# Residue replacements in a minibinder against a bacterial ASCH domain-containing protein

The target is a bacterial ASCH domain-containing protein.

Target sequence: MIILPIKRKWYEMILTGEKKEEYREIKPYYKSRFKKVFYMYPHSFIPYGWDVHEVVFRNGYSKESPSFRALCSLDIKTGREEWGAEPGVEYYVLTIKEIIEGTQEGESNGAGQKAKV

Starting binder sequence: MSFEEKKEAILEELMEKVKNKEITADKAAEILENEYKSLLEEEAGGKMSEKEIEVDVEYFVAAAYEKLMEIAKEVAAANQ

The predicted pose of the binder on its target:
Amino acid sequence: MIILPIKRKWYEMILTGEKKEEYREIKPYYKSRFKKVFYMYPHSFIPYGWDVHEVVFRNGYSKESPSFRALCSLDIKTGREEWGAEPGVEYYVLTIKEIIEGTQEGESNGAGQKAKV
Amino acid sequence: MSFEEKKEAILEELMEKVKNKEITADKAAEILENEYKSLLEEEAGGKMSEKEIEVDVEYFVAAAYEKLMEIAKEVAAANQ
């Protein structure tokens, strides 16, 4: 399972469908996390829908922080400035394919009732 | 020390090492993952599955890495 904290602005833009990509710096930490789930292979011909995996996006640092799940594909490429990428900089790019709602665990069993922020 | 106090102590020590440029944020996250996993396994006493432990560790380390990277960037920015 991959969990990525994101800032509120980007969190909201992904949920509304305005932002289609999320970015992470190319760092050993992210490489290690992504390679557990994604097929990171040069010259790979991955069929559509084959290397699409669930990512949890969280706005905060606690179990009670707002979160959602999304099906994402992973690429290494430049991103869009309007979505938070620096021009000309390559990132691990998570392309959001689908927003998933209604995960079963943690919602009612966790901290109990909750207000949103 | 309580579990929560031990958990916080591990992270605080690693944050200090990153602040002092002794280790990178990436190395700190690697160490944190290993130490927290061991701490959690010990606390659980066999009551948590391997999967449950992995999920808990991922939640904690993901949040901690953001703090570790923030410190590393602040140090780099303040560095001369």
């Amino acid at each position: 399972m991959i969990i990525l904290p994101i800032k509120r602005k980007w969190y909201e833009m992904i949920l509304t469908g305005e932002k289609k990509e999320e970015y992470r710096e190319i760092k050993p930490y992210y490489k290690s996390r992504f390679k557990k789930v994604f097929y990171m292979y040069p010259h790979s011909f991955i069929p559509y829908g084959w290397d699409v995996h669930e990512v949890v996006f969280r706005n905060g640092y606690s179990k009670e922080s707002p979160s959602f799940r999304a099906l994402c594909s992973l690429d290494i490429k430049t991103g869009r400035e309007e979505w938070g990428a620096e021009p000309g900089v390559e990132y691990y790019v998570l392309t959001i394919k689908e927003i998933i709602e209604g995960t079963q665990e943690g919602e009612s069993n966790g901290a109990g009732q909750k207000a949103k922020v | 020390m309580s579990f929560e106090e031990k958990k916080e102590a591990i992270l605080e020590e690693l944050m200090e090492k990153v602040k002092n440029k002794e280790i990178t944020a990436d190395k700190a996250a690697e160490i944190l993952e290993n130490e927290y996993k061991s701490l959690l396994e010990e606390e659980a006493g066999g009551k948590m599955s391997e999967k449950e432990i992995e999920v808990d560790v991922e939640y904690f380390v993901a949040a901690a890495y953001e703090k570790l990277m923030e410190i590393a960037k602040e140090v780099a920015a303040a560095n001369q």

Every structure and outcome here reflects a computed view of the interface, and none comes from a laboratory measurement.

## A62G/A77K

The starting design is our first template. In its third helix, A62 rests against target P5, while A77 has no steady partner. Judged against the template, the A62G/A77K variant's predicted hold is neither firmer nor looser.

G62 only grazes target P5 and Y29, and K77 finds no lasting contact, so the methyl group at 62 seems dispensable. The template stays.

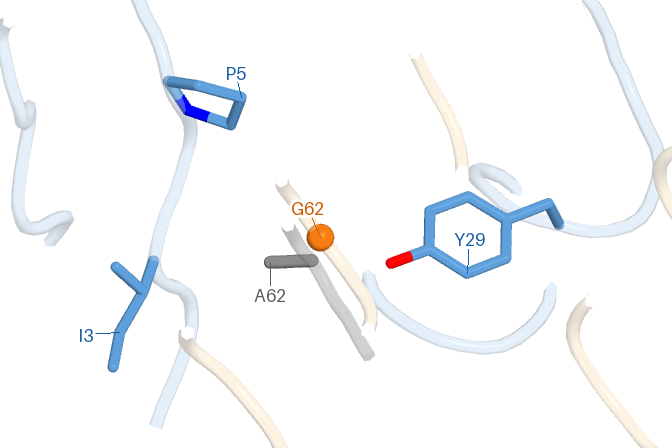
A62G near target I3, P5 and Y29, with the old side chain in gray, the new one in orange and target residues in blue. The close-ups each come from a single predicted structure, whose polar contacts are dashed; the discussion ignores those that don't recur across predictions.

## D26W/K73A

Binder D26, in helix 2, lies against target P28 and hydrogen-bonds to the backbone of target Y29. Binder K73, in helix 3, forms a salt bridge with target E25. The prediction marks D26W/K73A as probably a much worse binder.

The variant cannot be placed reliably on the target. Tryptophan may be too bulky to replace a small hydrogen-bond acceptor, and alanine cannot form the salt bridge. Either could be responsible, and neither is kept.

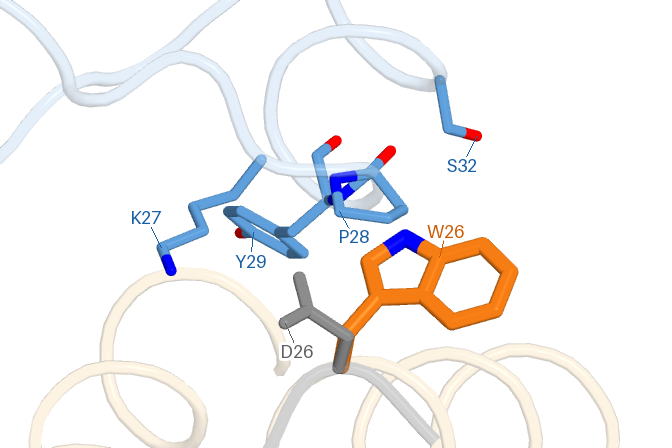
D26W beside target K27, P28, Y29 and S32.

## E33N/A62P

From helix 2, binder E33 makes salt bridges with target R33 and K36, while binder A62 touches target P5. Carrying E33N/A62P, the binder is predicted to bind less well than the template, which stays.

The modelled orientation is too uncertain to show new contacts. Asparagine removes a charge facing two basic residues, and proline tends to distort a helix, so both are plausible culprits.

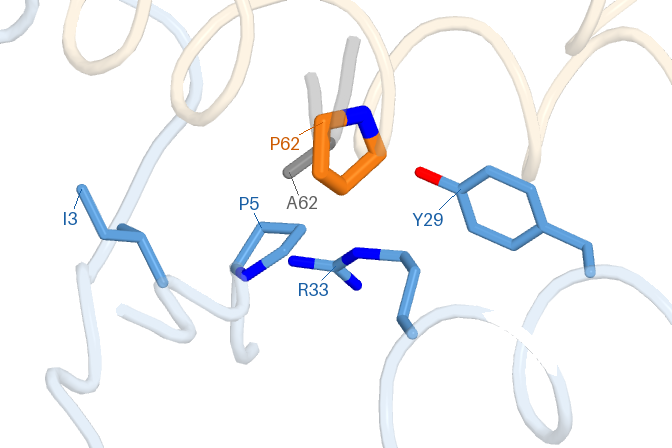
A62P with target I3, P5, Y29 and R33.

## Y59T/K67M/L68M

All three replacements fall in helix 3. Binder Y59 lies across target M1, I3 and R58, with a backbone hydrogen bond to that arginine; K67 and L68 have no steady target contacts. Against the template, this variant's predicted hold is firmer.

T59 hydrogen-bonds to target R58 and sits against target S62 and K63, while neither methionine engages the target. Elsewhere, binder E54 gains contact with target M1, including a hydrogen bond to its backbone, and binder E66 loses its hydrogen bond to target Y30. A small polar residue may suit this target loop better than an aromatic ring, though the methionines could contribute indirectly. The variant becomes the template.

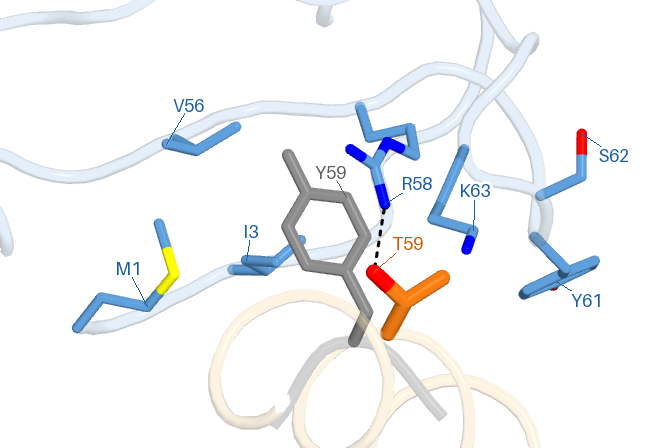
Y59T among target M1, I3, R58, Y61, S62 and K63.

## A29L/E33R/E58G

In helix 2, binder A29 touches target Y29, and binder E33 pairs with target R33 and K36. In helix 3, binder E58 also pairs with target R33 and leans on target I3. A29L/E33R/E58G is predicted to be a far poorer binder and is dropped.

No dependable binding mode emerges. I suspect charge, since target R33 loses both acidic partners and would face another arginine. The larger leucine or the flexible glycine could also hurt.

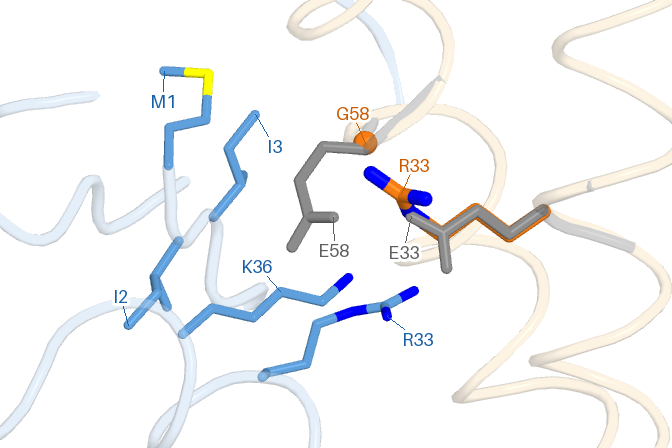
E58G and E33R, laid onto the template's pose, near target M1, I2, I3, R33 and K36.

## A29F/M69Y

Binder A29 sits against target Y29, while M69, in helix 3, only brushes target E25 and K27. With A29F/M69Y, the binder is expected to bind much more weakly than the template.

Its position on the target is unresolved. Phenylalanine may not fit where alanine meets the target's ring, but the new tyrosine is not tested separately. Neither replacement carries forward.

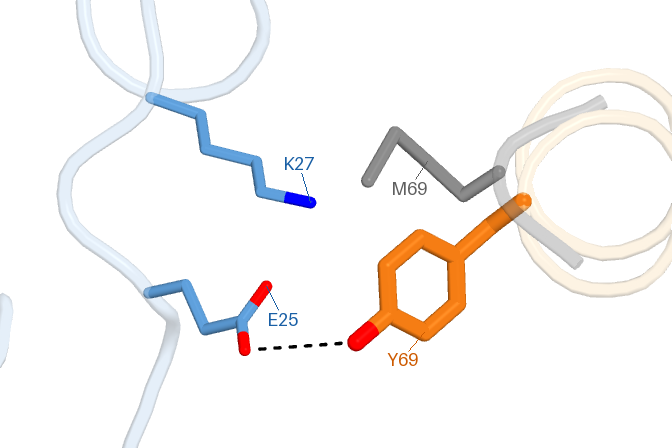
M69Y next to target E25 and K27.

## D26S/E58D/A62S

Binder D26 touches target P28 and Y29, hydrogen-bonding to the latter's backbone. Binder E58 contacts target I3 and R33, and binder A62 meets target P5. Compared with the template, the D26S/E58D/A62S variant's computed hold is far looser.

S26 preserves the aspartate's contacts, and S62 keeps target P5 while adding a backbone hydrogen bond with target Y29. Binder E66 even regains its bond to target Y30. However, D58 retains only the salt bridge, losing target I3, and binder E54 and V55 both let go of target M1. Weaker packing around the target's N-terminus, perhaps from the shorter acid, may outweigh the added hydrogen bonds. The template stands.

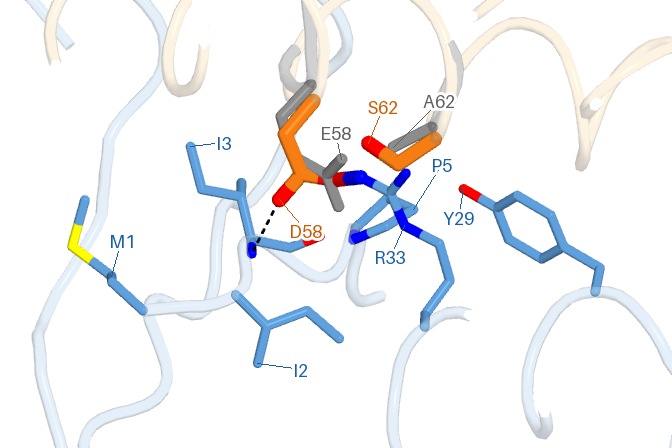
E58D and A62S with target M1, I3, P5, Y29 and R33.

## E33T/E54D/Y65W

Binder E33 bridges to target R33 and K36. In helix 3, binder E54 holds target M1, and binder Y65 nestles against target Y29 and Y30. The modelling points to a much worse binder, so E33T/E54D/Y65W is set aside.

Without a trustworthy complex, the cause stays open. Threonine removes a charge, aspartate has less reach than glutamate, and tryptophan may crowd the target's tyrosines.

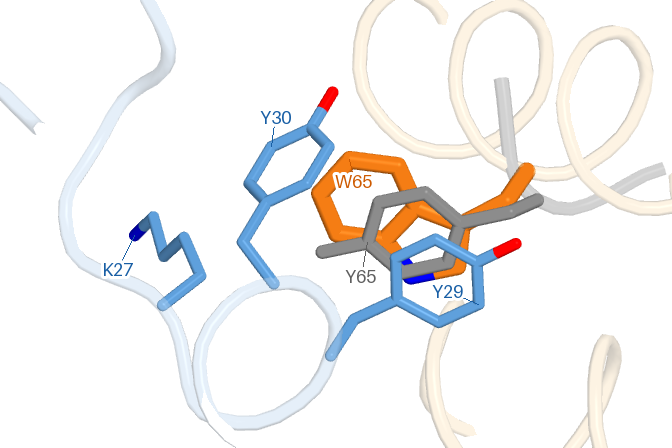
Y65W beside target K27, Y29 and Y30.

## E33S/T59R/A63Q

Binder E33 pairs with target R33 and K36, and binder T59 contacts target R58, S62 and K63. One turn along helix 3, A63 touches target Y61. Carrying E33S/T59R/A63Q, the binder is predicted to bind far less well than the template.

It settles into no clear orientation. Arginine at 59 would bring positive charge to an already basic loop, serine gives up the salt bridges, and glutamine may be too large beside target Y61. None is retained.

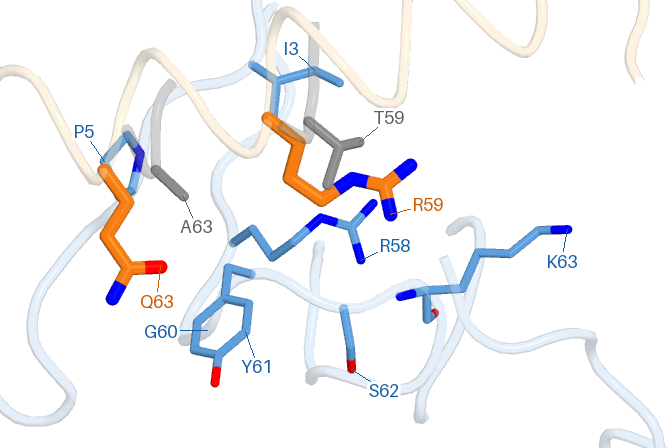
T59R and A63Q near target R58, G60, Y61, S62 and K63.

## A62G/E66M

Binder A62 rests on target P5, and E66, a turn further along helix 3, currently touches target Y61. Judged against the template, the A62G/E66M variant's modelled grip is firmer.

G62 makes a backbone hydrogen bond to target Y29, and M66 lies against target P5 and V117. Binder V55, T59 and M69 gain contacts with target I3, Y61 and K27, respectively. Meanwhile, binder E33 loses its bridge to target K36, and binder E54 its hydrogen bond to target M1.

Glycine may let the helix settle closer while methionine covers the proline. Since A62G appeared earlier in a neutral variant, any benefit from it probably depends on its surroundings. Both replacements enter the template.

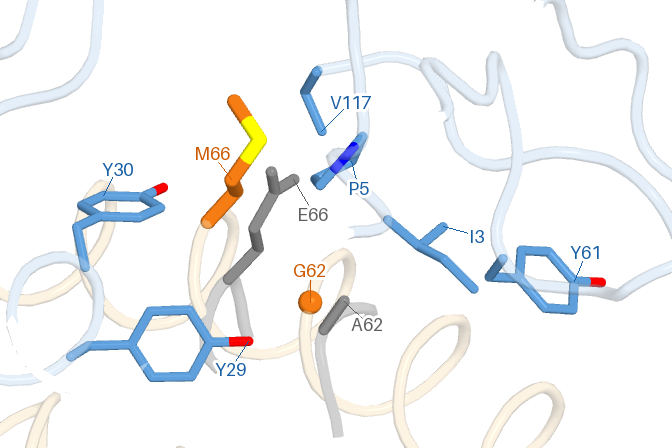
E66M and A62G among target I3, P5, Y29, Y30, Y61 and V117.

## A29I/T59L

Binder A29 meets target Y29, while binder T59 hydrogen-bonds to target R58 and fits against target R58, Y61 and S62. By prediction, A29I/T59L is probably a much weaker binder.

No reliable interface is modelled. Leucine cannot supply threonine's hydroxyl, and branched isoleucine may crowd target Y29. Crowding would agree with the other bulky residues tried at binder position 29, although each came with other replacements. The template is unchanged.

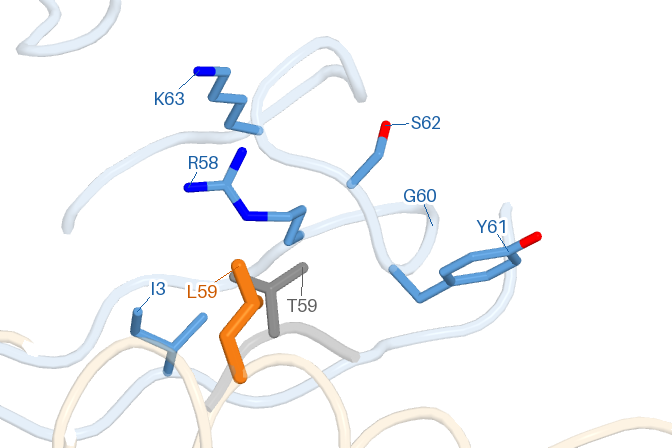
T59L with target I3, R58, G60, Y61, S62 and K63.

## V61F/A63G/Y65D

Along helix 3, binder V61 skims target Y29 and R33, A63 touches target Y61, and Y65 lies against target Y29 and Y30. With V61F/A63G/Y65D, the binder is expected to bind far worse than the template, which stays.

The docking is too uncertain to read. Aspartate removes a ring from an aromatic cluster, glycine may loosen the helix, and phenylalanine may lack room.

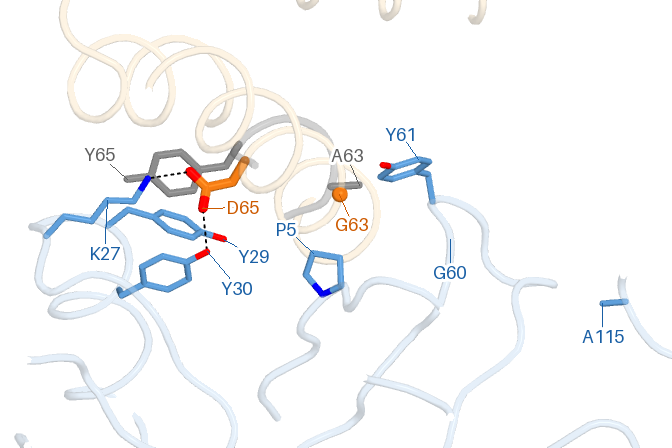
Y65D and A63G near target P5, K27, Y29, Y30, G60 and Y61.

## M48E/M66E

Binder M48 sits in a loop with no steady target contact, and binder M66 touches target P5 and V117. Relative to the template, the M48E/M66E variant's predicted hold is tighter.

E48 forms a salt bridge with target K63. The restored E66 keeps contact with target P5, pairs with target R24 and hydrogen-bonds to target Y30. Both acids thus find basic partners, which plausibly explains the gain, though their shares cannot be separated. Methionine at 66 is apparently not required. This variant becomes the template.

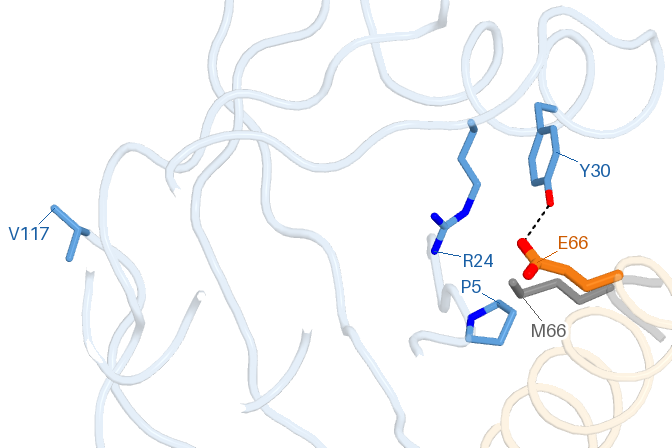
M66E beside target P5, R24, Y30 and V117.

## A28G/E70D

Neither binder A28, in helix 2, nor E70, in helix 3, has a lasting target contact. A28G/E70D is probably a neutral change for predicted binding.

The new residues also stay clear of the target, which may explain the tolerance. Binder E66 loses contact with target P5 at no evident cost. The template is kept.

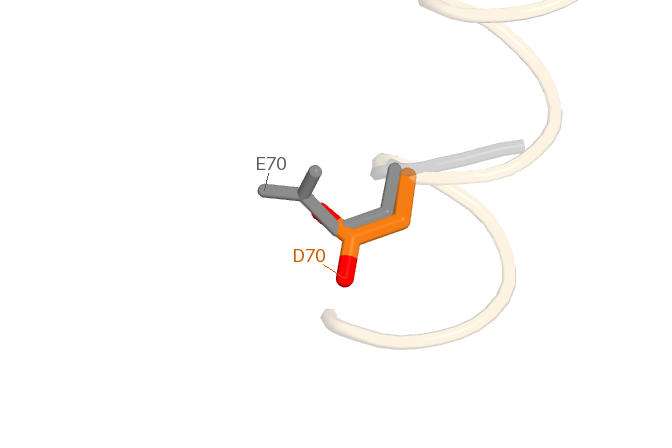
E70D, with no target residue close enough to draw.

## A9K/M15K

Binder A9 and M15 belong to helix 1, and neither engages the target steadily. Carrying A9K/M15K, the binder is predicted to bind much like the template.

Neither lysine finds a partner, so the added charge is presumably too far from the interface to matter. The pair is not carried forward.

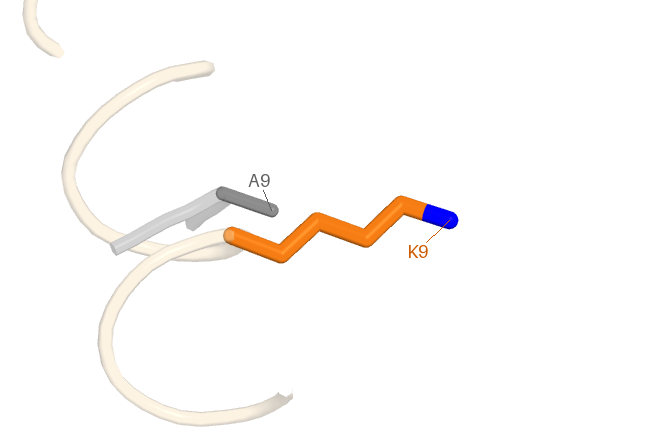
A9K, with no target residue near enough to show.

## D26Q/Y65R/E66D

Binder D26 contacts target P28 and the Y29 backbone, and binder Y65 meets target Y29 and Y30. Binder E66 engages target P5, R24 and Y30. Judged against the template, the D26Q/Y65R/E66D variant's computed hold is much looser, and it is discarded.

No well-defined complex results. Glutamine changes both length and charge at 26, arginine replaces a ring with a positive charge near basic target residues, and aspartate may fall short of the glutamate's partners. Any of these could contribute.

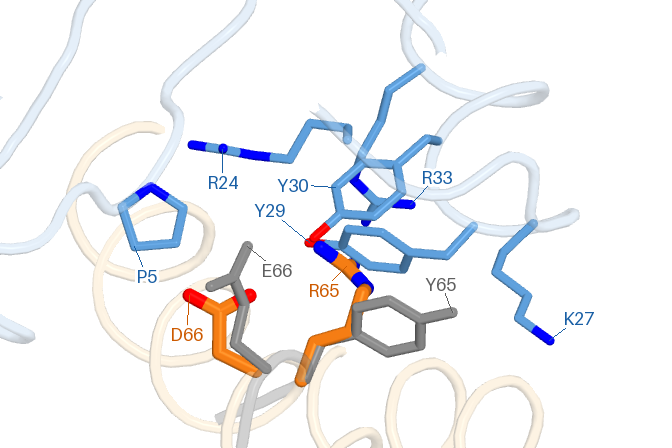
E66D and Y65R, laid onto the template's pose, with target P5, R24, K27, Y29, Y30 and R33.

## The final design: M48E/Y59T/A62G/K67M/L68M

The best design is the template left by M48E/M66E, with position 66 back at its original glutamate. It is predicted to bind far better than the starting design, and its interface is modelled with confidence.

Final binder sequence: MSFEEKKEAILEELMEKVKNKEITADKAAEILENEYKSLLEEEAGGKESEKEIEVDVETFVGAAYEMMMEIAKEVAAANQ

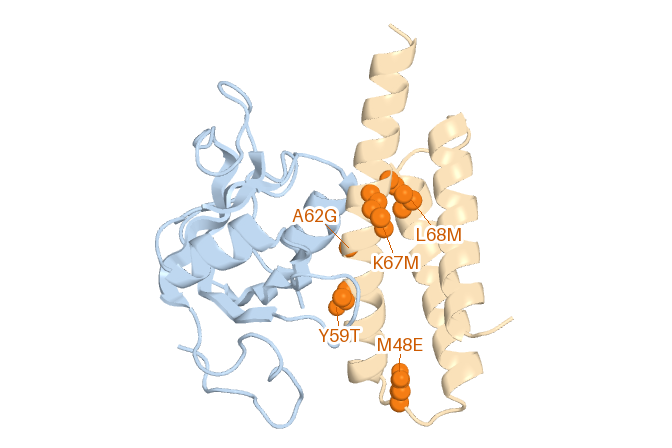
The whole final complex, with the target in pale blue, the binder in pale orange and side chains that differ from the start as orange spheres.

## What this target wants from a binder

The predictions favor acidic side chains facing the target's basic residues. Binder E33 and E58 pair with target R33, E48 with target K63, and E66 with target R24. Glutamate's reach may matter at 58 and 66. Binder K73 supplies the opposite pairing with target E25, and binder D26 hydrogen-bonds to the backbone of target Y29.

Helix 3 provides most of the packing. Binder V55 and E58 cover target I3, with V55 also reaching target M1, and binder Y65 lies against target Y29 and Y30. Binder F60, V61 and M69 meet target Y61, Y29 and K27, respectively. Small side chains appear to suit the close approaches: alanine at binder positions 29 and 63, threonine at 59, and glycine or alanine at 62. The tested positions away from the interface seem tolerant.

The predictions disfavor variants that enlarge binder position 29, remove the acid at 33, shorten 58, put arginine or leucine at 59, introduce proline at 62, or replace D26 or Y65. Each of these came with other replacements, so they are inferred risks to avoid, and their individual costs remain unknown.